# Substitutions in a minibinder for a DUF3122 protein

The starting design is a 71-residue minibinder that sets its β-strands against a DUF3122 domain-containing protein from Nostocaceae.

Target: MQLEDTPEEILYRSQEKLNDELGNYWQVILFKRVNSNSNKISSINLRLVGFPGSQELPHPLPLKITTDTGKVLTAPDIFLDEAPAPTIAQYNFKDVLPQLSTQELLIGIPVGKQHFINLSIPKYVVQEWQEIALKS

Starting binder: MDILKNLSKFENAEYWLISDTDDELIFYIELTFKGRRYDFVLKYNKKKKTKTLINLDDDNVKITEEVLSLI

The two are predicted to dock like this:
């Protein structure tokens, strides 16, 4: 890499290996990118990387998020047509993240238009996401 | 397999097999290259014995080609 300038974006990352309700493993990765010059948020995305045995994911379909208070949110699918692999998905969390508390939450992984596989996000992971949300 | 041996040369590399079909292996790869952390998808075609590397962080073709040449 040719490095004549400092990086223009700062990356904050949370990565946890979690099980869905069927017992399949996923890497659950939150990425926050901040422009170094303006300190403005460029993106906040959640990436799911399924291990062997995980469901193949159709695109585009939104992610469902149910908070501890029962509020239902949706995150738009980043992959409008095709993902890099059948068990990889990525969702735009820029609007969702500020609406979360620090409590456990449930994500509904869309495996069809009306079919979801639930994955529980433990409190300690949500707390890590909230710490990232406060960073500039 | 040479892919796994070459990945171990990156001391901070982490990789996971995410698909193993009759025709293809797919790995998710996280590594540090030239001071930056990258996430890649590596696809190995079992029949043609060819590799394709997809950079998930940006579209820097030069970096992707350099990393591919090392794995």
């Amino acid at each position: 890499m040719q490095l004549e300038d400092t990086p223009e974006e700062i990356l904050y990352r949370s990565q946890e290996k979690l099980n869905d309700e069927l017992g399949n493993y996923w890497q659950v990765i939150l990425f926050k990118r901040v422009n170094s010059n303006s300190n403005k948020i460029s993106s906040i995305n959640l990436r799911l990387v399924g291990f062997p045995g995980s469901q193949e994911l159709p695109h585009p379909l939104p992610l469902k998020i149910t908070t501890d208070t029962g509020k239902v949110l949706t995150a738009p699918d980043i992959f409008l047509d095709e993902a890099p692999a059948p068990t990889i998905a990525q969702y735009n969390f820029k609007d969702v993240l500020p609406q979360l508390s620090t409590q456990e939450l449930l994500i509904g992984i869309p495996v069809g238009k009306q079919h979801f596989i639930n994955l529980s996000i433990p409190k300690y992971v949500v707390q890590e996401w909230q710490e990232i949300a406060l960073k500039s | 397999m040479d892919i796994l041996k070459n990945l171990s040369k990156f001391e901070n590399a982490e990789y996971w097999l995410i698909s193993d079909t009759d025709d293809e292996l797919i790995f998710y790869i996280e590594l540090t290259f030239k001071g930056r952390r990258y996430d890649f998808v590596l696809k190995y075609n079992k029949k043609k014995k060819t590799k394709t590397l997809i950079n998930l962080d940006d579209d820097n073709v030069k970096i992707t080609e350099e990393v591919l040449s090392l794995i």

Binder W16, I18 and Y28 rest on a patch of the target that includes F51, V49 and I88, while binder V41, I54 and L56 gather around target P84. Binder E30, D39 and D57 form salt bridges with the target's arginines R13, R33 and R47. All structures and effects on binding here come from a prediction model and are presumably reasonable guesses, but none is measured.

## Trial 1: V to Q at position 61

What does a polar side chain do in the binder's second helix?

Result: It is predicted to improve binding and is kept. Neither side chain steadily touches the target, so the contacts do not explain the gain.

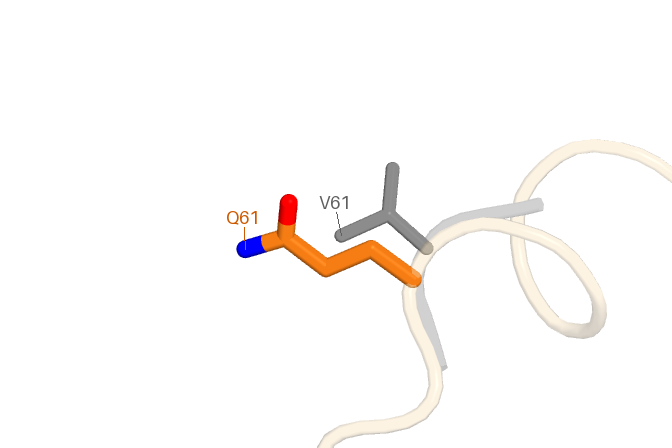
V to Q at position 61, with the old side chain gray and the new one orange; target residues, blue in other close-ups, are too distant to appear. Only one of the repeated predictions is pictured each time, with dashes for its possible hydrogen bonds; a bond that most other predictions lack is treated as absent in the text.

## Trial 2: Y to Q at position 28, K to N at position 34

What happens when a strand tyrosine and a loop lysine both become amides?

Result: The pair scores far below the best design so far, with no reliable pose. Binder Y28 had hydrogen-bonded to target R47 and packed against R47, V49 and I88, whereas binder K34 had no stable contact. Losing the ring is the likelier cause, though it is not tested alone.

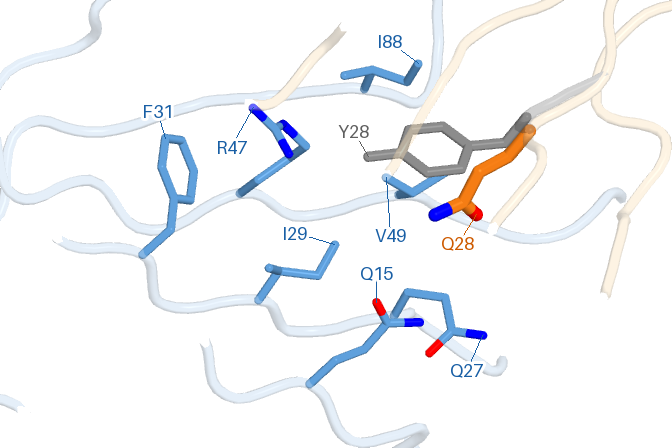
Y to Q at position 28, with target residues including R47, V49 and I88.

## Trial 3: R to F at position 37

How does an aromatic ring fare in the binder's third strand?

Result: It is predicted to impair binding. Binder R37 had no lasting contact, and F37 packs against target R13. The added contact leaves the decline unexplained.

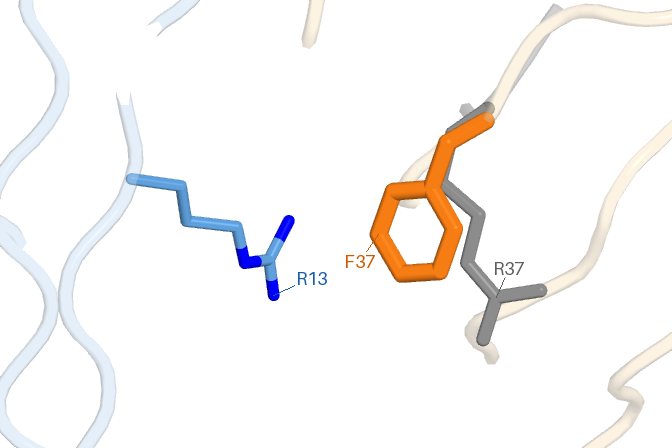
R to F at position 37, beside target R13.

## Trial 4: W to N at position 16

What follows from shrinking the tryptophan?

Result: The substitution is predicted to be neutral and is not kept. Binder W16 lay against target Q27, V49 and F51, while N16 reaches only F51. Binder Y28 gains contact with target I29, and binder L56 loses its backbone hydrogen bond to target R47. The large ring appears dispensable.

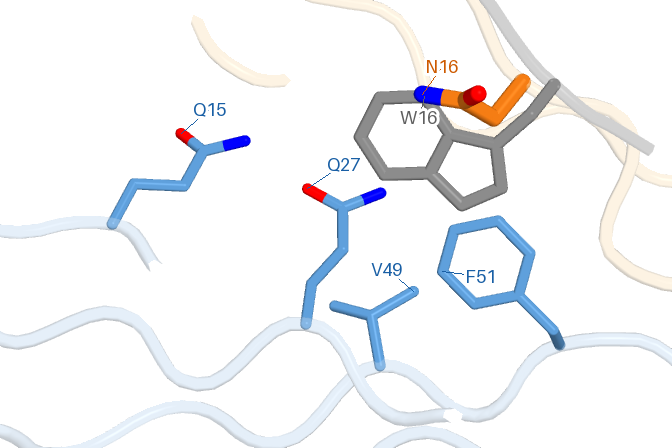
W to N at position 16, near target Q27, V49 and F51.

## Trial 5: V to Y at position 41, K to Y at position 62

How do tyrosines suit these strand and helix positions?

Result: They are predicted to be strongly deleterious, and the model cannot place the binder confidently. Binder V41 had rested on target P84, while binder K62 made no steady contact. A ring may be too bulky beside that proline, but either substitution could be responsible.

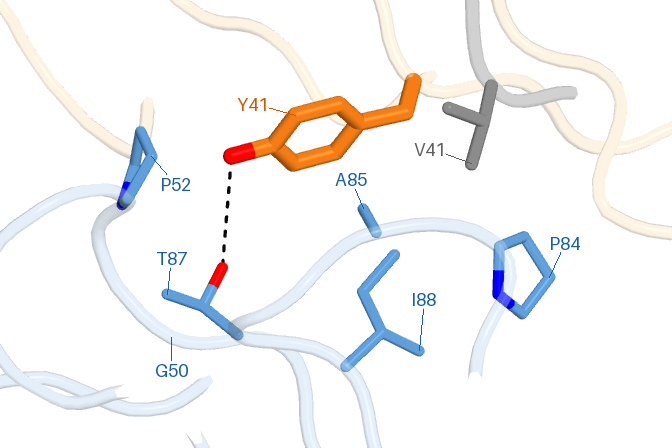
V to Y at position 41, near target P84, A85 and I88.

## Trial 6: I to L at position 18, K to Q at position 34

What comes of pairing an isomer swap with a loop amide?

Result: The design scores below the best design so far. Binder L18 touches target I88 as I18 did, and position 34 stays out of contact. Isoleucine's β-branching may suit the strand better, but the contacts offer no explanation.

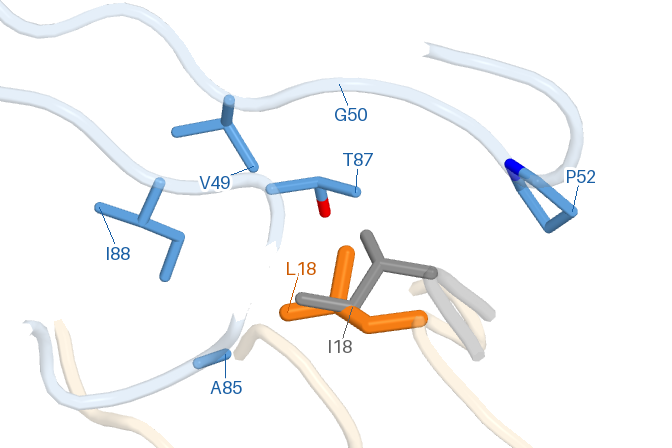
I to L at position 18, near target V49, T87 and I88.

## Trial 7: W to S at position 16, S to Y at position 19, E to Q at position 30

What happens when the first strand's aromatic residue changes place and an acid becomes an amide?

Result: The combination is predicted to improve binding and is carried forward. Binder S16 replaces tryptophan's packing with a hydrogen bond to target Q27. Where S19 had no steady partner, Y19 packs against target E56 and P86 and hydrogen-bonds to E56. Binder Q30 gives up the salt bridge to target R13 but retains the hydrogen bond to Q15.

Binder L17 also gains contact with target P52, and binder I18 gains contact with target G50 and a backbone hydrogen bond to T87. The first strand seems better seated, though no single substitution can take the credit.

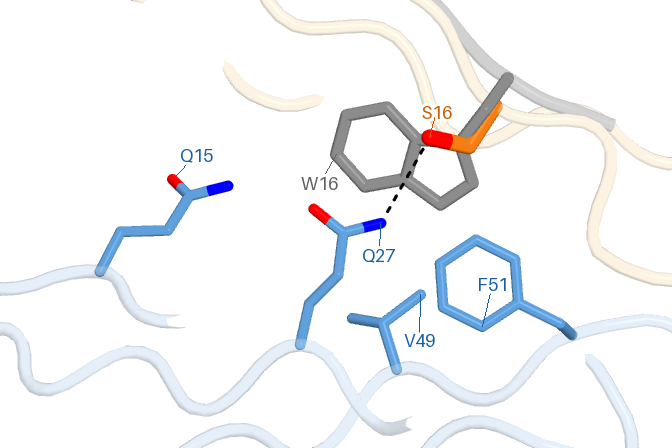
W to S at position 16, with target Q15, Q27, V49 and F51.

## Trial 8: Y to I at position 28, T to M at position 32, L to V at position 56

How does the binder respond to these aliphatic replacements?

Result: They are predicted to impair binding greatly. Binder I28 keeps tyrosine's contact with target V49 but loses I29 and R47, including the hydrogen bond. Binder V56 still touches target R47 and P84 but lacks the backbone hydrogen bond, and position 32 remains uninvolved. Together with trial 2, this suggests that position 28 needs both tyrosine's ring and its hydroxyl.

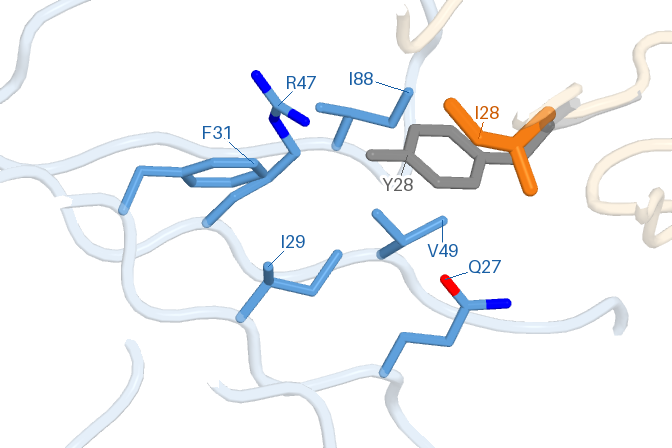
Y to I at position 28, with target residues including I29, R47 and V49.

## Trial 9: V to I at position 41, K to V at position 43

What do these β-branched replacements do near target P84?

Result: The pair scores far below the best design so far. The binder adopts a different pose, in which I41 leaves target P84 and only grazes V49 and I88. Binder V43 cannot supply lysine's hydrogen bond to the P84 backbone. Either change may have unsettled the fit.

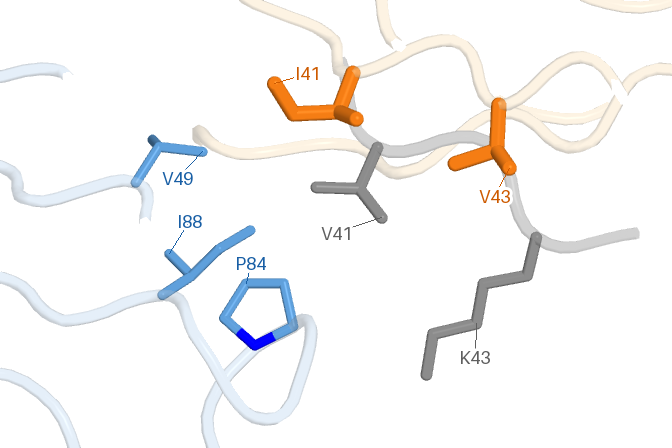
V to I at position 41 and K to V at position 43, with target V49, P84 and I88.

## Trial 10: D to E at position 39

Does the length of this acid matter?

Result: The longer side chain is predicted to be deleterious. Binder E39 preserves aspartate's salt bridges to target R13 and R47 and its packing against F31. The contacts do not explain the loss, though the shorter, less flexible aspartate may fit the arginines better.

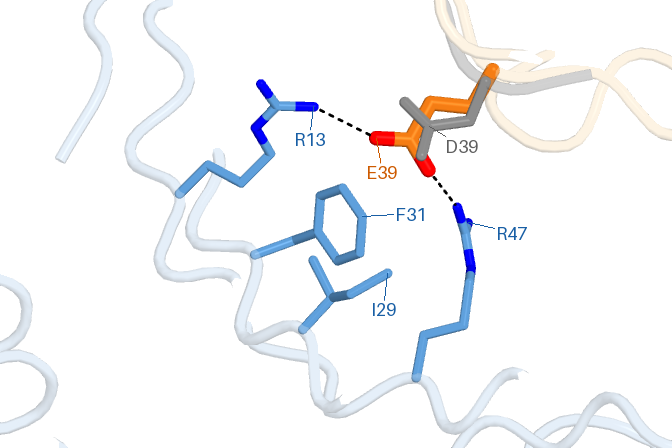
D to E at position 39, near target R13, F31 and R47.

## Trial 11: L to I at position 17, K to L at position 43

What is the effect of an isomer swap alongside a lysine replacement?

Result: Binding is predicted to be greatly impaired. Binder I17 loses leucine's contact with target P52, and binder I18 leaves target G50. Binder L43 has no amino group to bond with the backbone of target P84. As in trial 9, that bond may matter, although another substitution clouds the comparison.

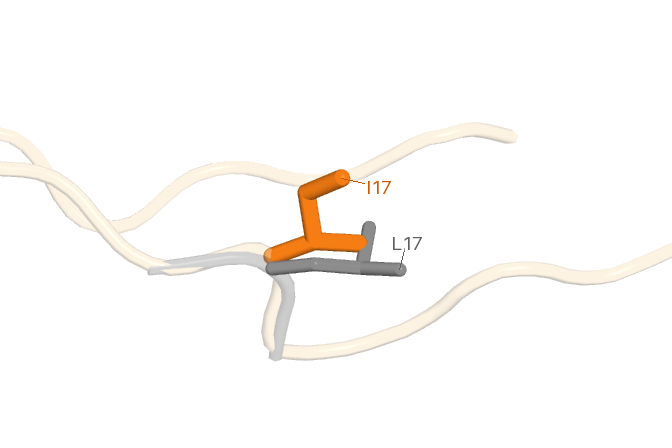
L to I at position 17, with the old binder laid onto the new pose and no target residue near enough to draw.

## Trial 12: D to E at position 2, R to F at position 37

How does phenylalanine fare in the current design, paired with a longer acid near the N-terminus?

Result: The pair is predicted to be beneficial and becomes the best design so far. Binder R37 only brushed target E4 and R13, whereas F37 packs against L3, L11 and R13 and makes a backbone hydrogen bond to E4. Binder R36 gains a salt bridge to target E9, and binder D39 leaves target F31. Position 2 has no steady contact before or after.

In trial 3, F37 reached only R13 and scored below its parent. Its value therefore seems to depend on context, supplied here by the trial 7 substitutions, by E2, or by both.

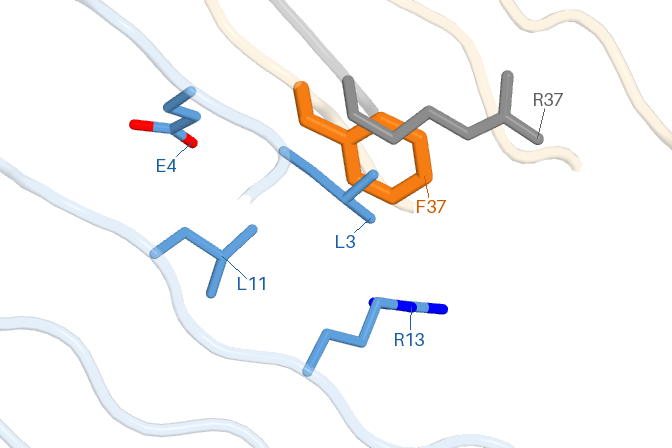
R to F at position 37, with target L3, E4, L11 and R13.

## Trial 13: L to Y at position 17, D to Y at position 20, I to A at position 54

What happens when the first strand gains rings and the fourth loses bulk?

Result: This is predicted to impair binding. Binder Y17 packs against target P52 as leucine did, and so does Y20, where aspartate hardly reached. However, binder A54 loses isoleucine's contact with target P84, binder Y28 leaves target I88, and binder R36 loses target E9. These losses may outweigh the added packing.

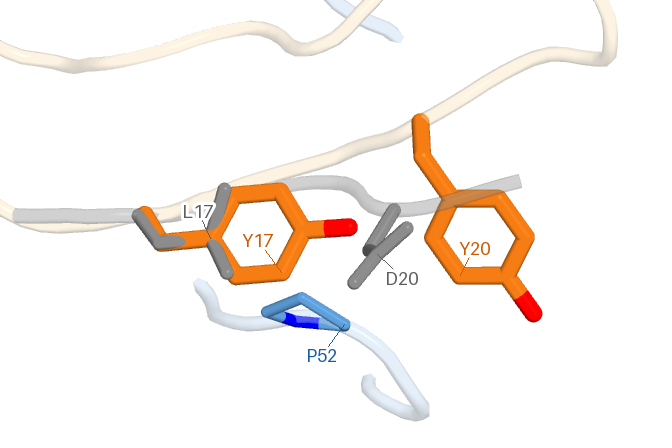
L to Y at position 17 and D to Y at position 20, beside target P52.

## Trial 14: D to S at position 58

What does removing this loop charge do?

Result: It is predicted to be neutral and is not adopted. Neither side chain holds a target contact. The salt bridge from binder R36 to target E9 disappears, suggesting that it contributes little.

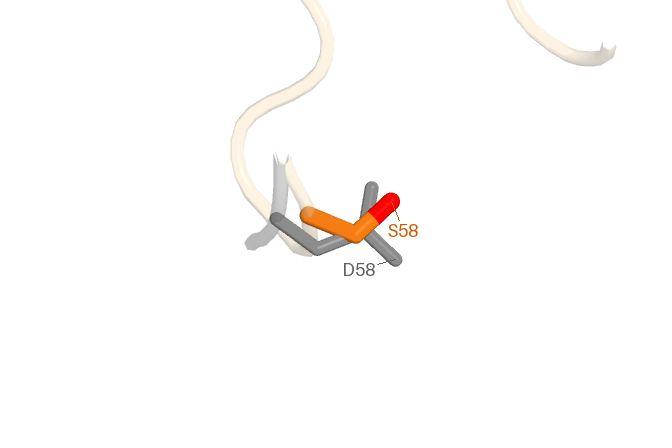
D to S at position 58, with no target residue close enough to show.

## Trial 15: L to I at position 7, K to T at position 48, I to L at position 71

Do substitutions away from the interface register?

Result: The design scores about level with the best design so far, which stays unchanged. None of these positions steadily touches the target before or after. A new contact between binder D20 and target P52 brings no evident benefit.

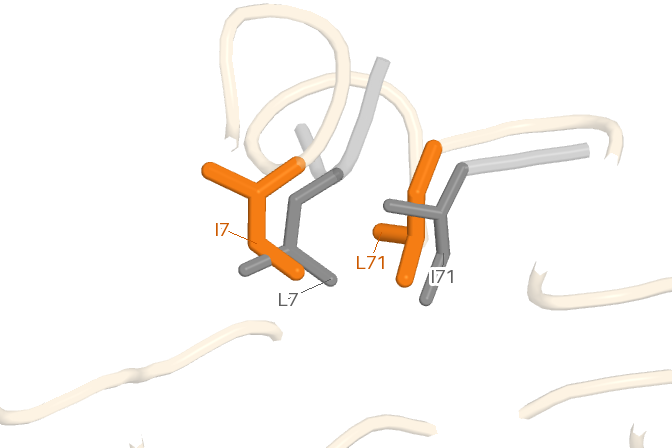
L to I at position 7 and I to L at position 71, with no target residue in range.

## Trial 16: I to L at position 18, Q to N at position 30, D to E at position 39

How do chemically similar replacements combine across the strands?

Result: They are predicted to be strongly deleterious. Binder L18 still packs against target V49 and I88 but loses the backbone hydrogen bond to T87. The shorter N30 loses the hydrogen bond to target Q15, while binder E39 keeps its salt bridges. Binder L17 and I26 also lose target P52 and A85, respectively. Small changes in shape may add up, and E39 already scored lower alone in trial 10.

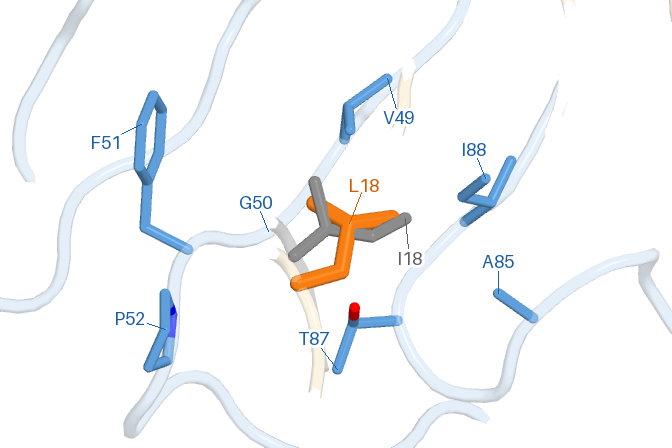
I to L at position 18, with target residues including V49, T87 and I88.

## What this target wants from a binder

The best design overall comes from trial 12 and carries E2, S16, Y19, Q30, F37 and Q61. It scores far above the start, with a confidently predicted interface.

Final binder: MEILKNLSKFENAEYSLIYDTDDELIFYIQLTFKGRFYDFVLKYNKKKKTKTLINLDDDNQKITEEVLSLI

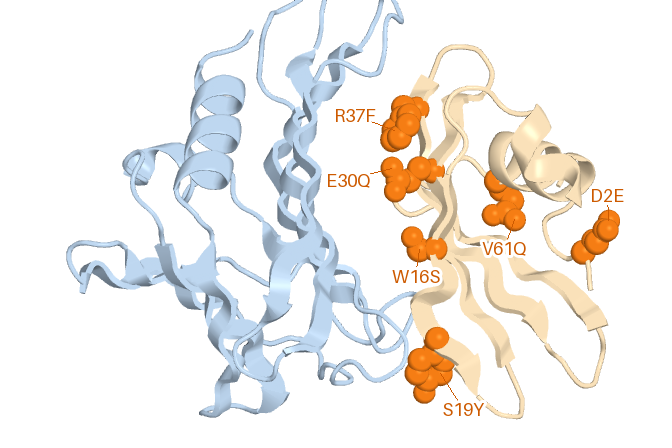
The whole final complex, with the target pale blue, the binder pale orange and the side chains that differ from the start as orange spheres.

The predictions favor binder Y28 spanning target I29, R47, V49 and I88, with the short acid D39 paired with target R13 and R47. Around target P84, they favor the compact hydrophobic V41 and I54 and the hydrogen-bond donor K43. Along the first strand, they favor binder L17 on target P52, I18 on V49 and I88, and Y19 on E56 and P86.

Small polar residues are tolerated at binder position 16, and binder Q30 has the reach to bond with target Q15. Binder F37 appears useful when it also reaches target L3 and L11.

The predictions argue against lengthening D39 and, less directly, against replacing Y28, enlarging V41, making position 43 hydrophobic or swapping leucine and isoleucine at positions 17 and 18. Those latter cautions rest on substitutions tested only in combination.